Editing a nanobody against UmoC

The target is UmoC: MKELLLTTLCLLSLPAIAMTEKAEQETANALVSGDYQQLRNVAYGMETGSFGHDHNPIAACALRRVILLVNSDKVDMTDFNNEAIACRKIEVTDNQQAWETAFTIAKSISATKKK

The starting nanobody is: EVQLVESGGGLVQPGGSLRLSCAASGRTLLILYQAWYRQAPGKGRELVAGIYINGSTNYADSVKGRFTISRDNAKNTLYLQMNSLRPEDTAVYYCVAEYLFSPASGGGRAGLVDYWGQGTLVTVSS

Predicted structure:
């Protein structure tokens, strides 16, 4: 009973109501760095609404596209499949916005890499 | 909701300086790109200067070496320092932010959204 209550209390304390400061900072860090694994972690979190992220399928689709554009030396078939899956979850009318978001981020990352 | 408020415009003599400010309200950590655009009477809007989330900048050729874009994240404020002003710099200057939103419970916007300020007039005249 007491052990079950402590376990339940820990589970009830999970952050789930809104995007956490940690998730927001992780997103900003991934957008600044363009790091392969950081981008994948944020894209997954936004696609699923997990790890402190709000569910954001347009941004998740955009980030999967960024991974393909700026990390070509590390991407494999799983990354192409992940883009297809994430981008199928958005409306056709939002596809242009997801590409524009991806290009904006990719331009920022590419400019930094040239230095 | 994000709102952008420009200030610092006014009348200045050729060769003078002005500093424009753009205060952003709301959560601004996920602004991907901020920029200044200008529109002279009878002309279209043109990019003046921009700054990406990672600090990289770009400038129109007509302002390189005279204008400097910068950002103070603690104050959520974008700046444009304008030096060596010329009559052809006369325009309404607009602040723009491209913001990555997470959906909020109750209808937040997902994906990239552009927010524009109302503009501040800069007049360079004797």
């Amino acid at each position: 009973m007491k052990e079950l209550l402590l376990t339940t209390l820990c589970l009830l304390s999970l952050p789930a109501i809104a995007m956490t400061e940690k998730a927001e900072q992780e997103t900003a860090n991934a957008l600044v760095s363009g790091d392969y694994q950081q981008l994948r972690n944020v894209a997954y979190g936004m696609e699923t609404g997990s790890f402190g992220h709000d569910h954001n399928p347009i941004a998740a689709c955009a980030l999967r596209r960024v991974i393909l554009l700026v990390n070509s030396d590390k991407v494999d078939m799983t990354d192409f499949n992940n883009e297809a899956i994430a981008c199928r979850k958005i409306e056709v009318t939002d596809n242009q916005q997801a590409w524009e978001t991806a290009f904006t981020i990719a331009k920022s990352i590419s400019a930094t890499k040239k230095k | 909701e994000v709102q952008l408020v420009e200030s610092g415009g006014g009348l200045v003599q050729p060769g003078g300086s002005l500093r424009l400010s753009c205060a952003a309200s709301g959560r601004t950590l996920l602004i991907l790109y901020q920029a200044w655009y200008r529109q002279a009477p009878g002309k279209g809007r043109e990019l003046v200067a921009g700054i990406y989330i990672n600090g990289s900048t770009n400038y129109a050729d007509s302002v390189k070496g005279r204008f400097t874009i910068s950002r103070d994240n603690a104050k959520n404020t974008l700046y444009l320092q304008m030096n060596s002003l010329r009559p052809e710099d006369t325009a309404v200057y607009y602040c723009v932010a491209e913001y990555l939103f997470s959906p909020a419970s109750g209808g937040g916007r997902a994906g990239l959204v552009d927010y524009w300020g109302q503009g501040t007039l800069v007049t360079v005249s004797s």

Nothing here is measured in the lab: the structures are predicted, and each effect is judged by computation.

1. The first mutant carries N54A. Asn54, in the binder's CDR2, rests against target Val32 and Ser108 and hydrogen-bonds to Ser108 and Thr112. Computed binding is about unchanged, so the starting design remains the current lead. Alanine only grazes those residues, which suggests that the asparagine's hydrogen bonds bring little net benefit.

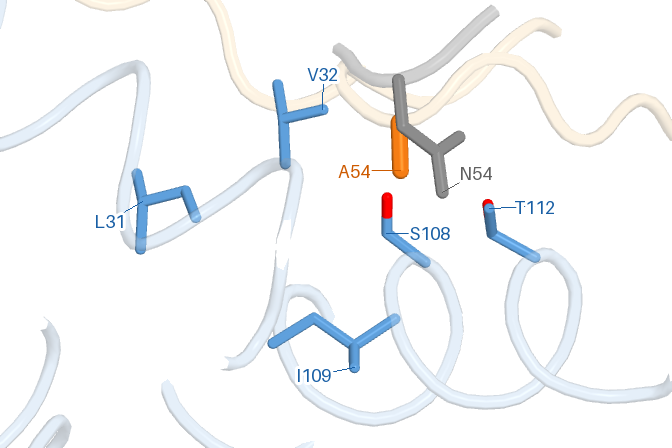
N54A near target Val32, Ser108 and Thr112, with the old side chain gray, the new one orange and target residues blue. Dashes in these pictures mark polar contacts in a single prediction; the description keeps to bonds found in a majority of the models.

2. In S56T+L112Y+V113I, the main contact replaced is CDR3's Leu112, which lies against target Thr101 and makes a backbone hydrogen bond to Gln97. Binder Ser56 only brushes the target, and Val113 has no stable contact. The mutant underperforms in silico. It cannot be placed reliably on UmoC; tyrosine may be too bulky, but no edit is isolated.

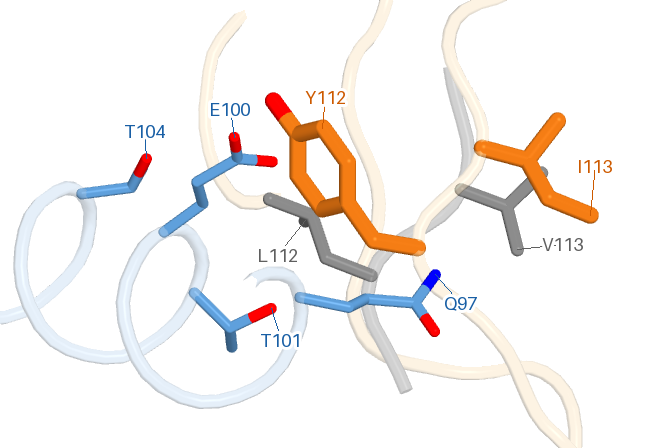
L112Y+V113I near target Gln97, Glu100, Thr101 and Thr104.

3. L30Y changes a CDR1 leucine that sits against target Met19 and Thr27. Computed binding goes down sharply. No dependable binding mode emerges, possibly because a space that suits leucine cannot take a rigid ring with a polar tip.

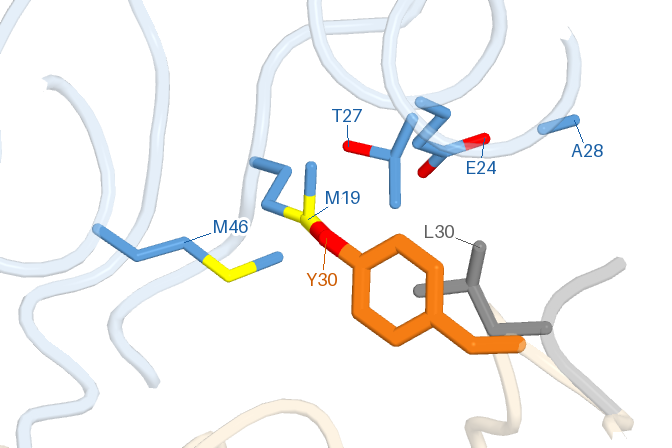
L30Y near target Met19, Thr27 and Ala28.

4. L29D+A110Q+L112W replaces binder Leu29, which touches target Glu24 and Ala28, along with the binder's lightly engaged Ala110 and its Leu112, beside target Thr101. This is a much poorer predicted binder, with an uncertain placement. Aspartate could repel target Glu24, and the larger CDR3 side chains could crowd the interface.

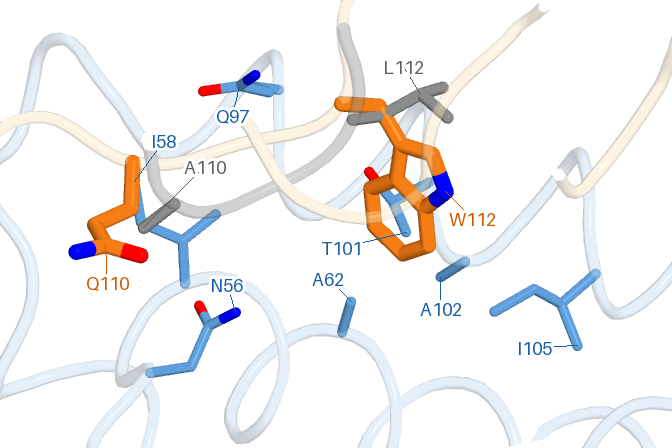
A110Q+L112W overlaid on the earlier design's pose, near target Asn56, Gln97 and Thr101.

5. N54H swaps the binder asparagine that hydrogen-bonds to target Ser108 and Thr112. The mutant underperforms the current lead in silico, and its contacts cannot be assigned. Since alanine is tolerated here, the bulk of the ring is a likelier cause than lost hydrogen bonds.

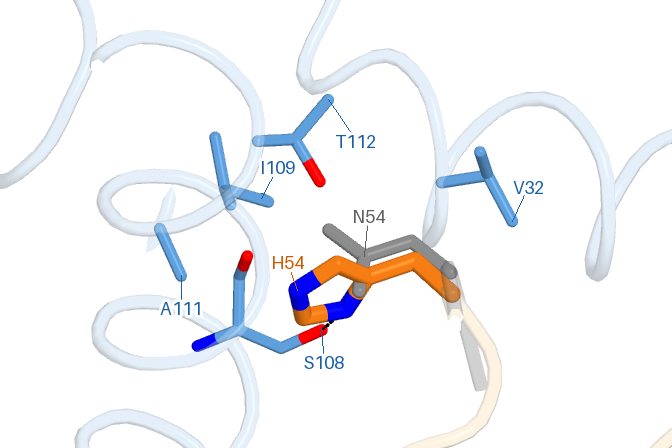
N54H near target Val32, Ser108 and Thr112.

6. R27N+L29F+S102Y alters binder Arg27, salt-bridged to target Glu24; binder Leu29, against target Glu24 and Ala28; and binder Ser102, against target Asp54. Computed binding falls steeply, leaving no trustworthy model of the complex. Losing the charge pair or forcing tyrosine against the target loop might be responsible.

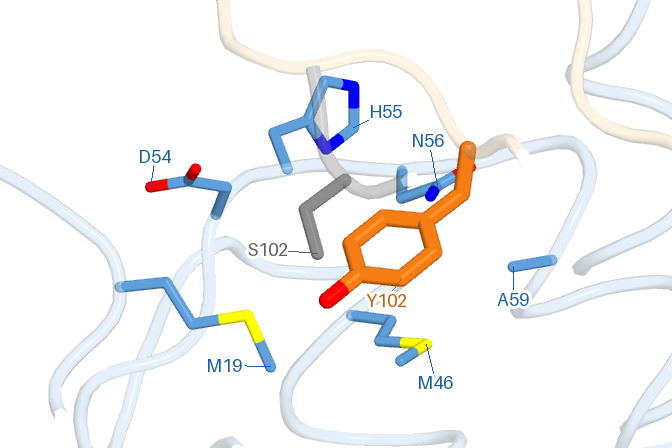
S102Y overlaid on the earlier design's pose, near target Asp54, His55 and Asn56.

7. R27T+N54I+L112I edits the binder residues that meet target Glu24, Ser108 and Thr101, respectively. The result is a poorer predicted binder with no settled position. All three new side chains branch close to the backbone, which may fit awkwardly against the target's helices, and threonine cannot keep the salt bridge.

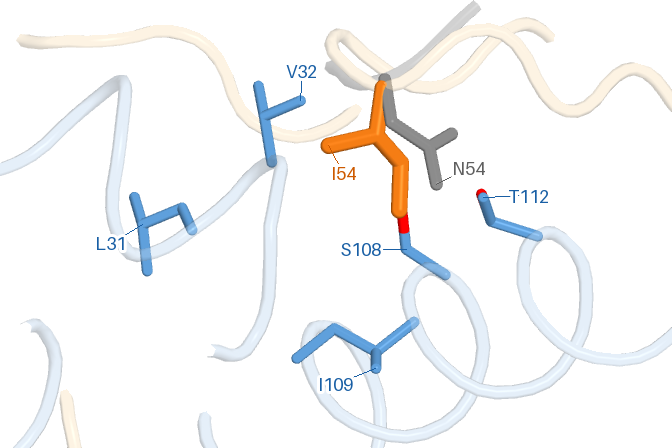
N54I overlaid on the earlier design's pose, near target Val32, Ser108 and Thr112.

8. L30E returns to the binder leucine lying against target Met19 and Thr27. Computed binding goes down. The new contacts are uncertain, but partly burying a charge is usually costly. Together with L30Y, this suggests that the site prefers leucine's shape and nonpolar character.

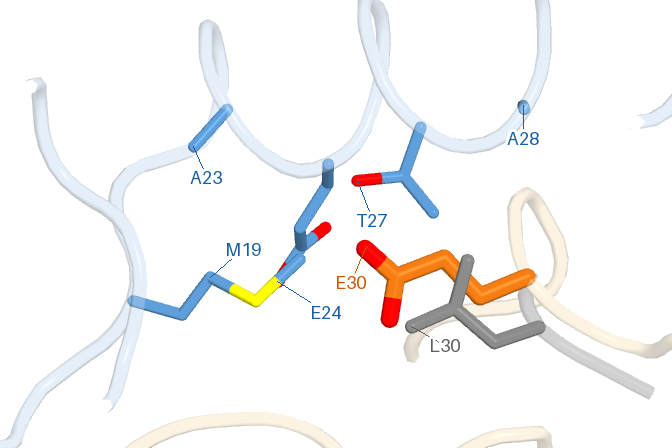
L30E near target Met19, Glu24 and Thr27.

9. N54E+P103R+R109L changes binder Asn54, bonded to target Ser108 and Thr112; binder Pro103, against target His55 and Asn56; and binder Arg109, which has no consistent partner. The mutant underperforms by a wide margin in silico and finds no clear orientation. Glutamate may be too large at position 54, and removing proline may loosen CDR3.

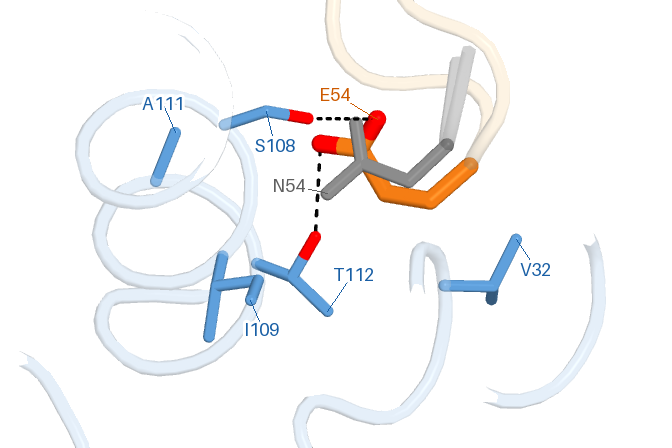
N54E near target Val32, Ser108 and Thr112.

10. L29F+A104S+L112S replaces binder Leu29, against target Glu24 and Ala28; binder Ala104, with no stable contact; and binder Leu112, against target Thr101. The mutant outperforms the starting design in silico and becomes the current lead. Its Phe29 spreads over target Met19, Glu24, Thr27 and Met46, its Ser104 hydrogen-bonds to target Asp54, and its Ser112 to target Thr101. Binder Glu98 gains a hydrogen bond to target Thr104, while binder Arg27 loses its salt bridge. An aromatic ring suits methionines and small hydroxyls suit polar partners, so any of the edits could contribute. L29F also appears in mutant 6, a reminder that a combination's outcome says little about each member.

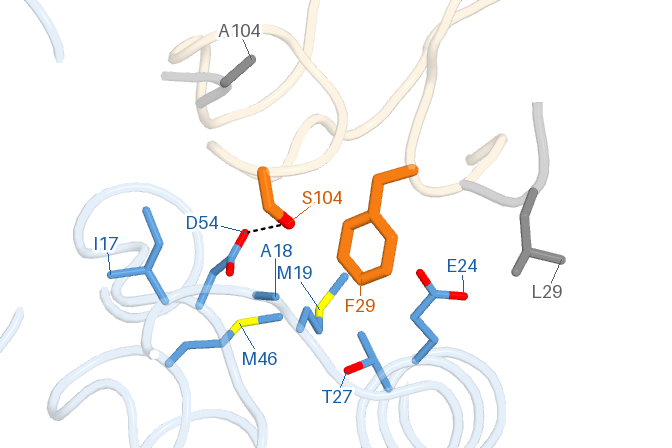
L29F+A104S near target Met19, Thr27, Met46 and Asp54, with the earlier binder overlaid on the mutant's pose.

11. L30I+P103N+S112Q edits binder Leu30, now against target Thr27 and Ala28; binder Pro103, against target Asp54 and Asn56; and binder Ser112, bonded to target Gln97 and Thr101. Computed binding goes down. The isoleucine touches target Met19 and Thr27, the asparagine keeps only target Asp54, and the glutamine merely skims target Glu100. Binder Phe29 also loses much of its packing, which, with the lost bonds at position 112, plausibly explains the decline.

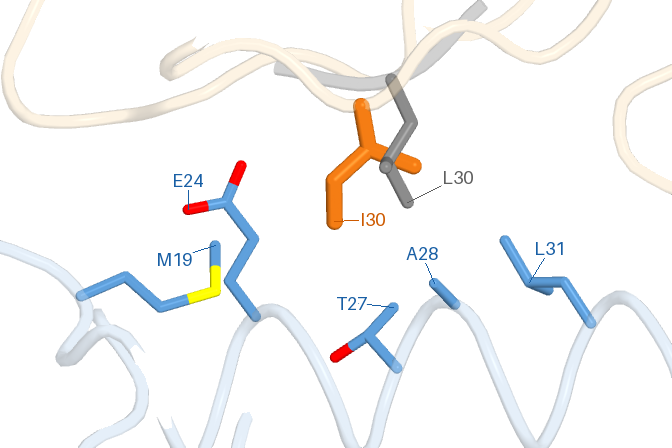
L30I near target Met19, Thr27 and Ala28.

12. L32F enlarges a CDR1 leucine that touches target Thr104. This mutant is a poorer predicted binder. The ring reaches target Thr104, Ile105 and Ser108, but the nanobody shifts: its Phe29 leaves target Met19 and Thr27, and its Tyr52 leaves target Lys107. Extra local contact seems to cost a better fit elsewhere.

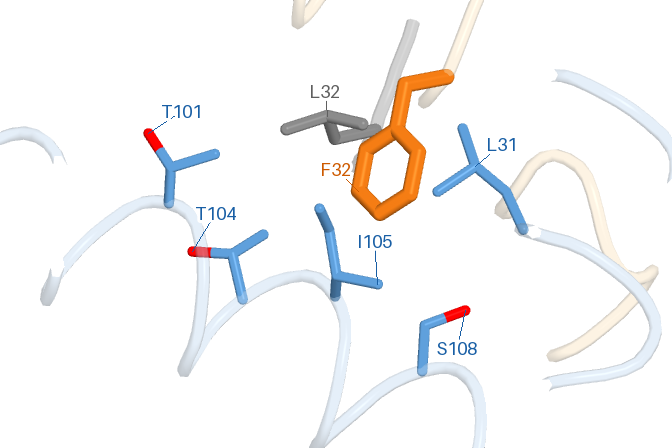
L32F near target Thr104, Ile105 and Ser108.

13. E98A+P103R+S104R removes binder Glu98, bonded to target Thr104, and binder Pro103 and Ser104, which engage the target loop around Asp54. Computed binding drops heavily, and the complex is poorly defined. Although arginine could pair with aspartate, two long side chains may disrupt a close fit, and the glutamate's hydrogen bond may also be missed.

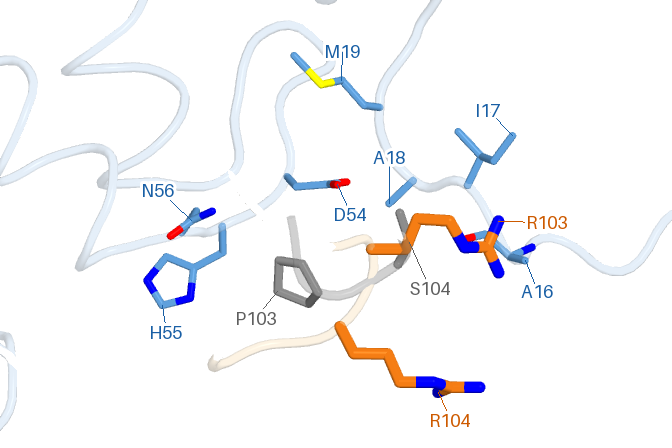
P103R+S104R near target Met19, Asp54, His55 and Asn56.

14. L32W+I53Y+E98L changes binder Leu32 and Glu98, both touching target Thr104, and binder Ile53, against target Leu31. In silico, the mutant greatly underperforms the current lead. No reliable contacts can be read, but crowding by the rings would be consistent with L32F.

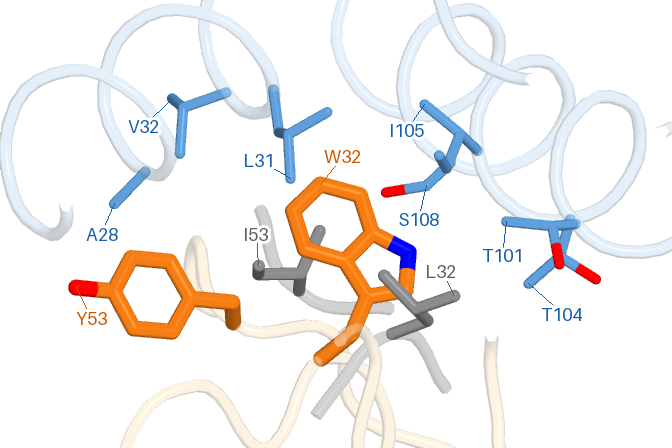
L32W+I53Y near target Leu31, Val32, Thr104 and Ile105.

15. I53L+N54A+F101R replaces binder Ile53, against target Leu31; binder Asn54, bonded to target Ser108 and Thr112; and binder Phe101, whose backbone bonds to target Asn56. Computed binding goes up, and all three edits join the current lead. The leucine covers target Leu31 and Val32, the alanine nestles against target Val32 and Ser108 with a backbone bond to the latter, and the arginine keeps the backbone bond to target Asn56. N54A alone is neutral in the starting design, so the gain may depend on the other edits or the changed surroundings.

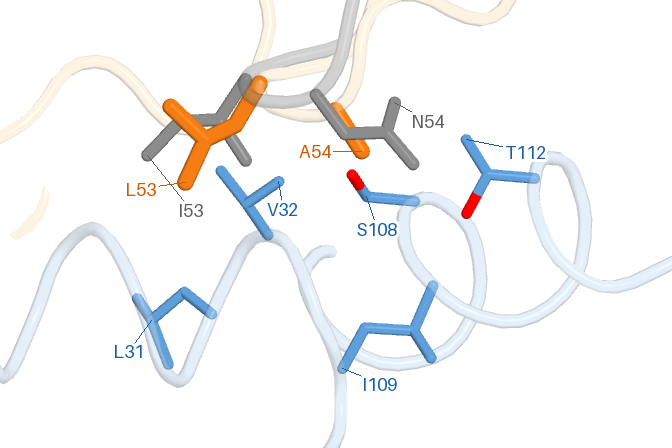
I53L+N54A near target Leu31, Val32 and Ser108.

16. Y52T+L53Y+S56M reworks CDR2, where Tyr52 lies along target Thr104, Lys107 and Ser108, binder Leu53 covers target Leu31 and Val32, and binder Ser56 touches target Ala111. The mutant is a far poorer predicted binder and has no convincing placement. Threonine probably cannot replace the ring's broad surface, and tyrosine at position 53 may be too large, as in mutant 14.

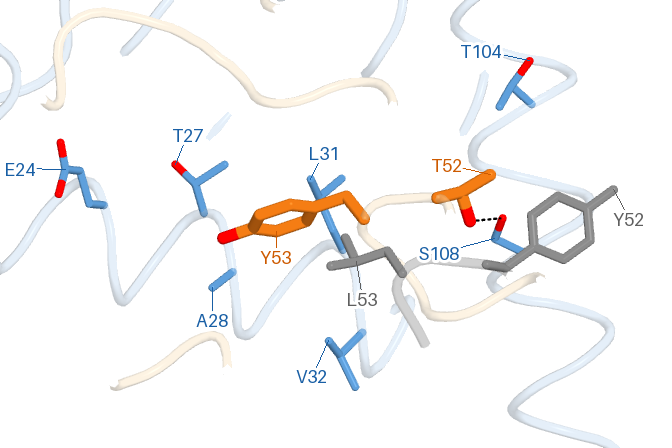
Y52T+L53Y near target Leu31, Val32, Thr104 and Ser108.

17. A110G trims a CDR3 alanine that only grazes target Asn56 and Ile58. The mutant outperforms the current lead in silico, and the edit is kept. The glycine itself makes little contact, but neighboring binder Gly111 gains a backbone hydrogen bond to target Asn56. Removing the methyl group likely lets the loop adopt a shape that allows this bond.

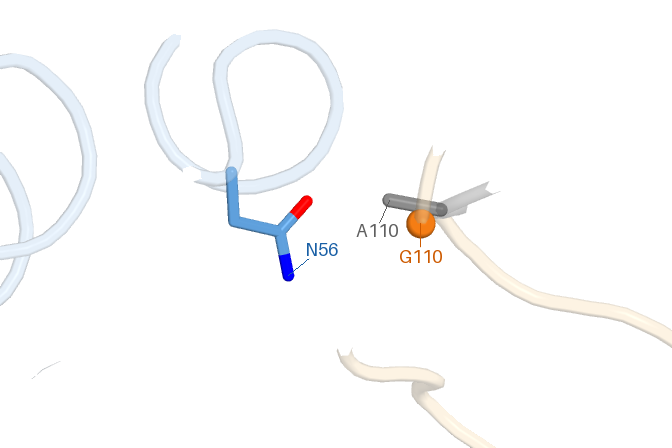
A110G near target Asn56.

The best design is mutant 17, a far better predicted binder than the starting nanobody, with a confidently modelled interface. It carries L29F+I53L+N54A+F101R+A104S+A110G+L112S.

Its sequence is: EVQLVESGGGLVQPGGSLRLSCAASGRTFLILYQAWYRQAPGKGRELVAGIYLAGSTNYADSVKGRFTISRDNAKNTLYLQMNSLRPEDTAVYYCVAEYLRSPSSGGGRGGSVDYWGQGTLVTVSS

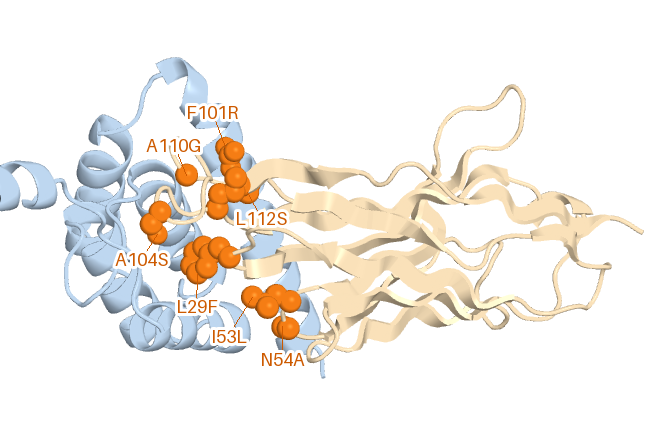
The final complex, with UmoC pale blue, the binder pale orange and side chains that differ from the start as orange spheres.

Against UmoC's helices, the predictions favor well-sized, largely nonpolar side chains in CDR1 and CDR2. Binder Phe29 meets target Met19 and Met46, binder Leu30 and Leu53 cover the patch around target Leu31, and binder Leu32 touches target Ile105. Binder Tyr52 and a small residue at position 54 lie against target Ser108.

In CDR3, they favor small residues and hydrogen bonds. Binder Ser102 and Ser104 flank Pro103 and bond to target Asp54, while the backbone at binder positions 101 and 111 holds target Asn56. Binder Ser112 bonds to target Gln97 and Thr101, binder Glu98 to target Thor104, and binder Arg109 pairs with target Asp94. Of the retained edits, only A110G shows a predicted benefit on its own.

The predictions argue most directly against tyrosine or glutamate at binder position 30, phenylalanine at 32 and histidine at 54. On the weaker evidence of combined edits, they also disfavor tyrosine at 53, large side chains at 112 and replacing the binder's Pro103.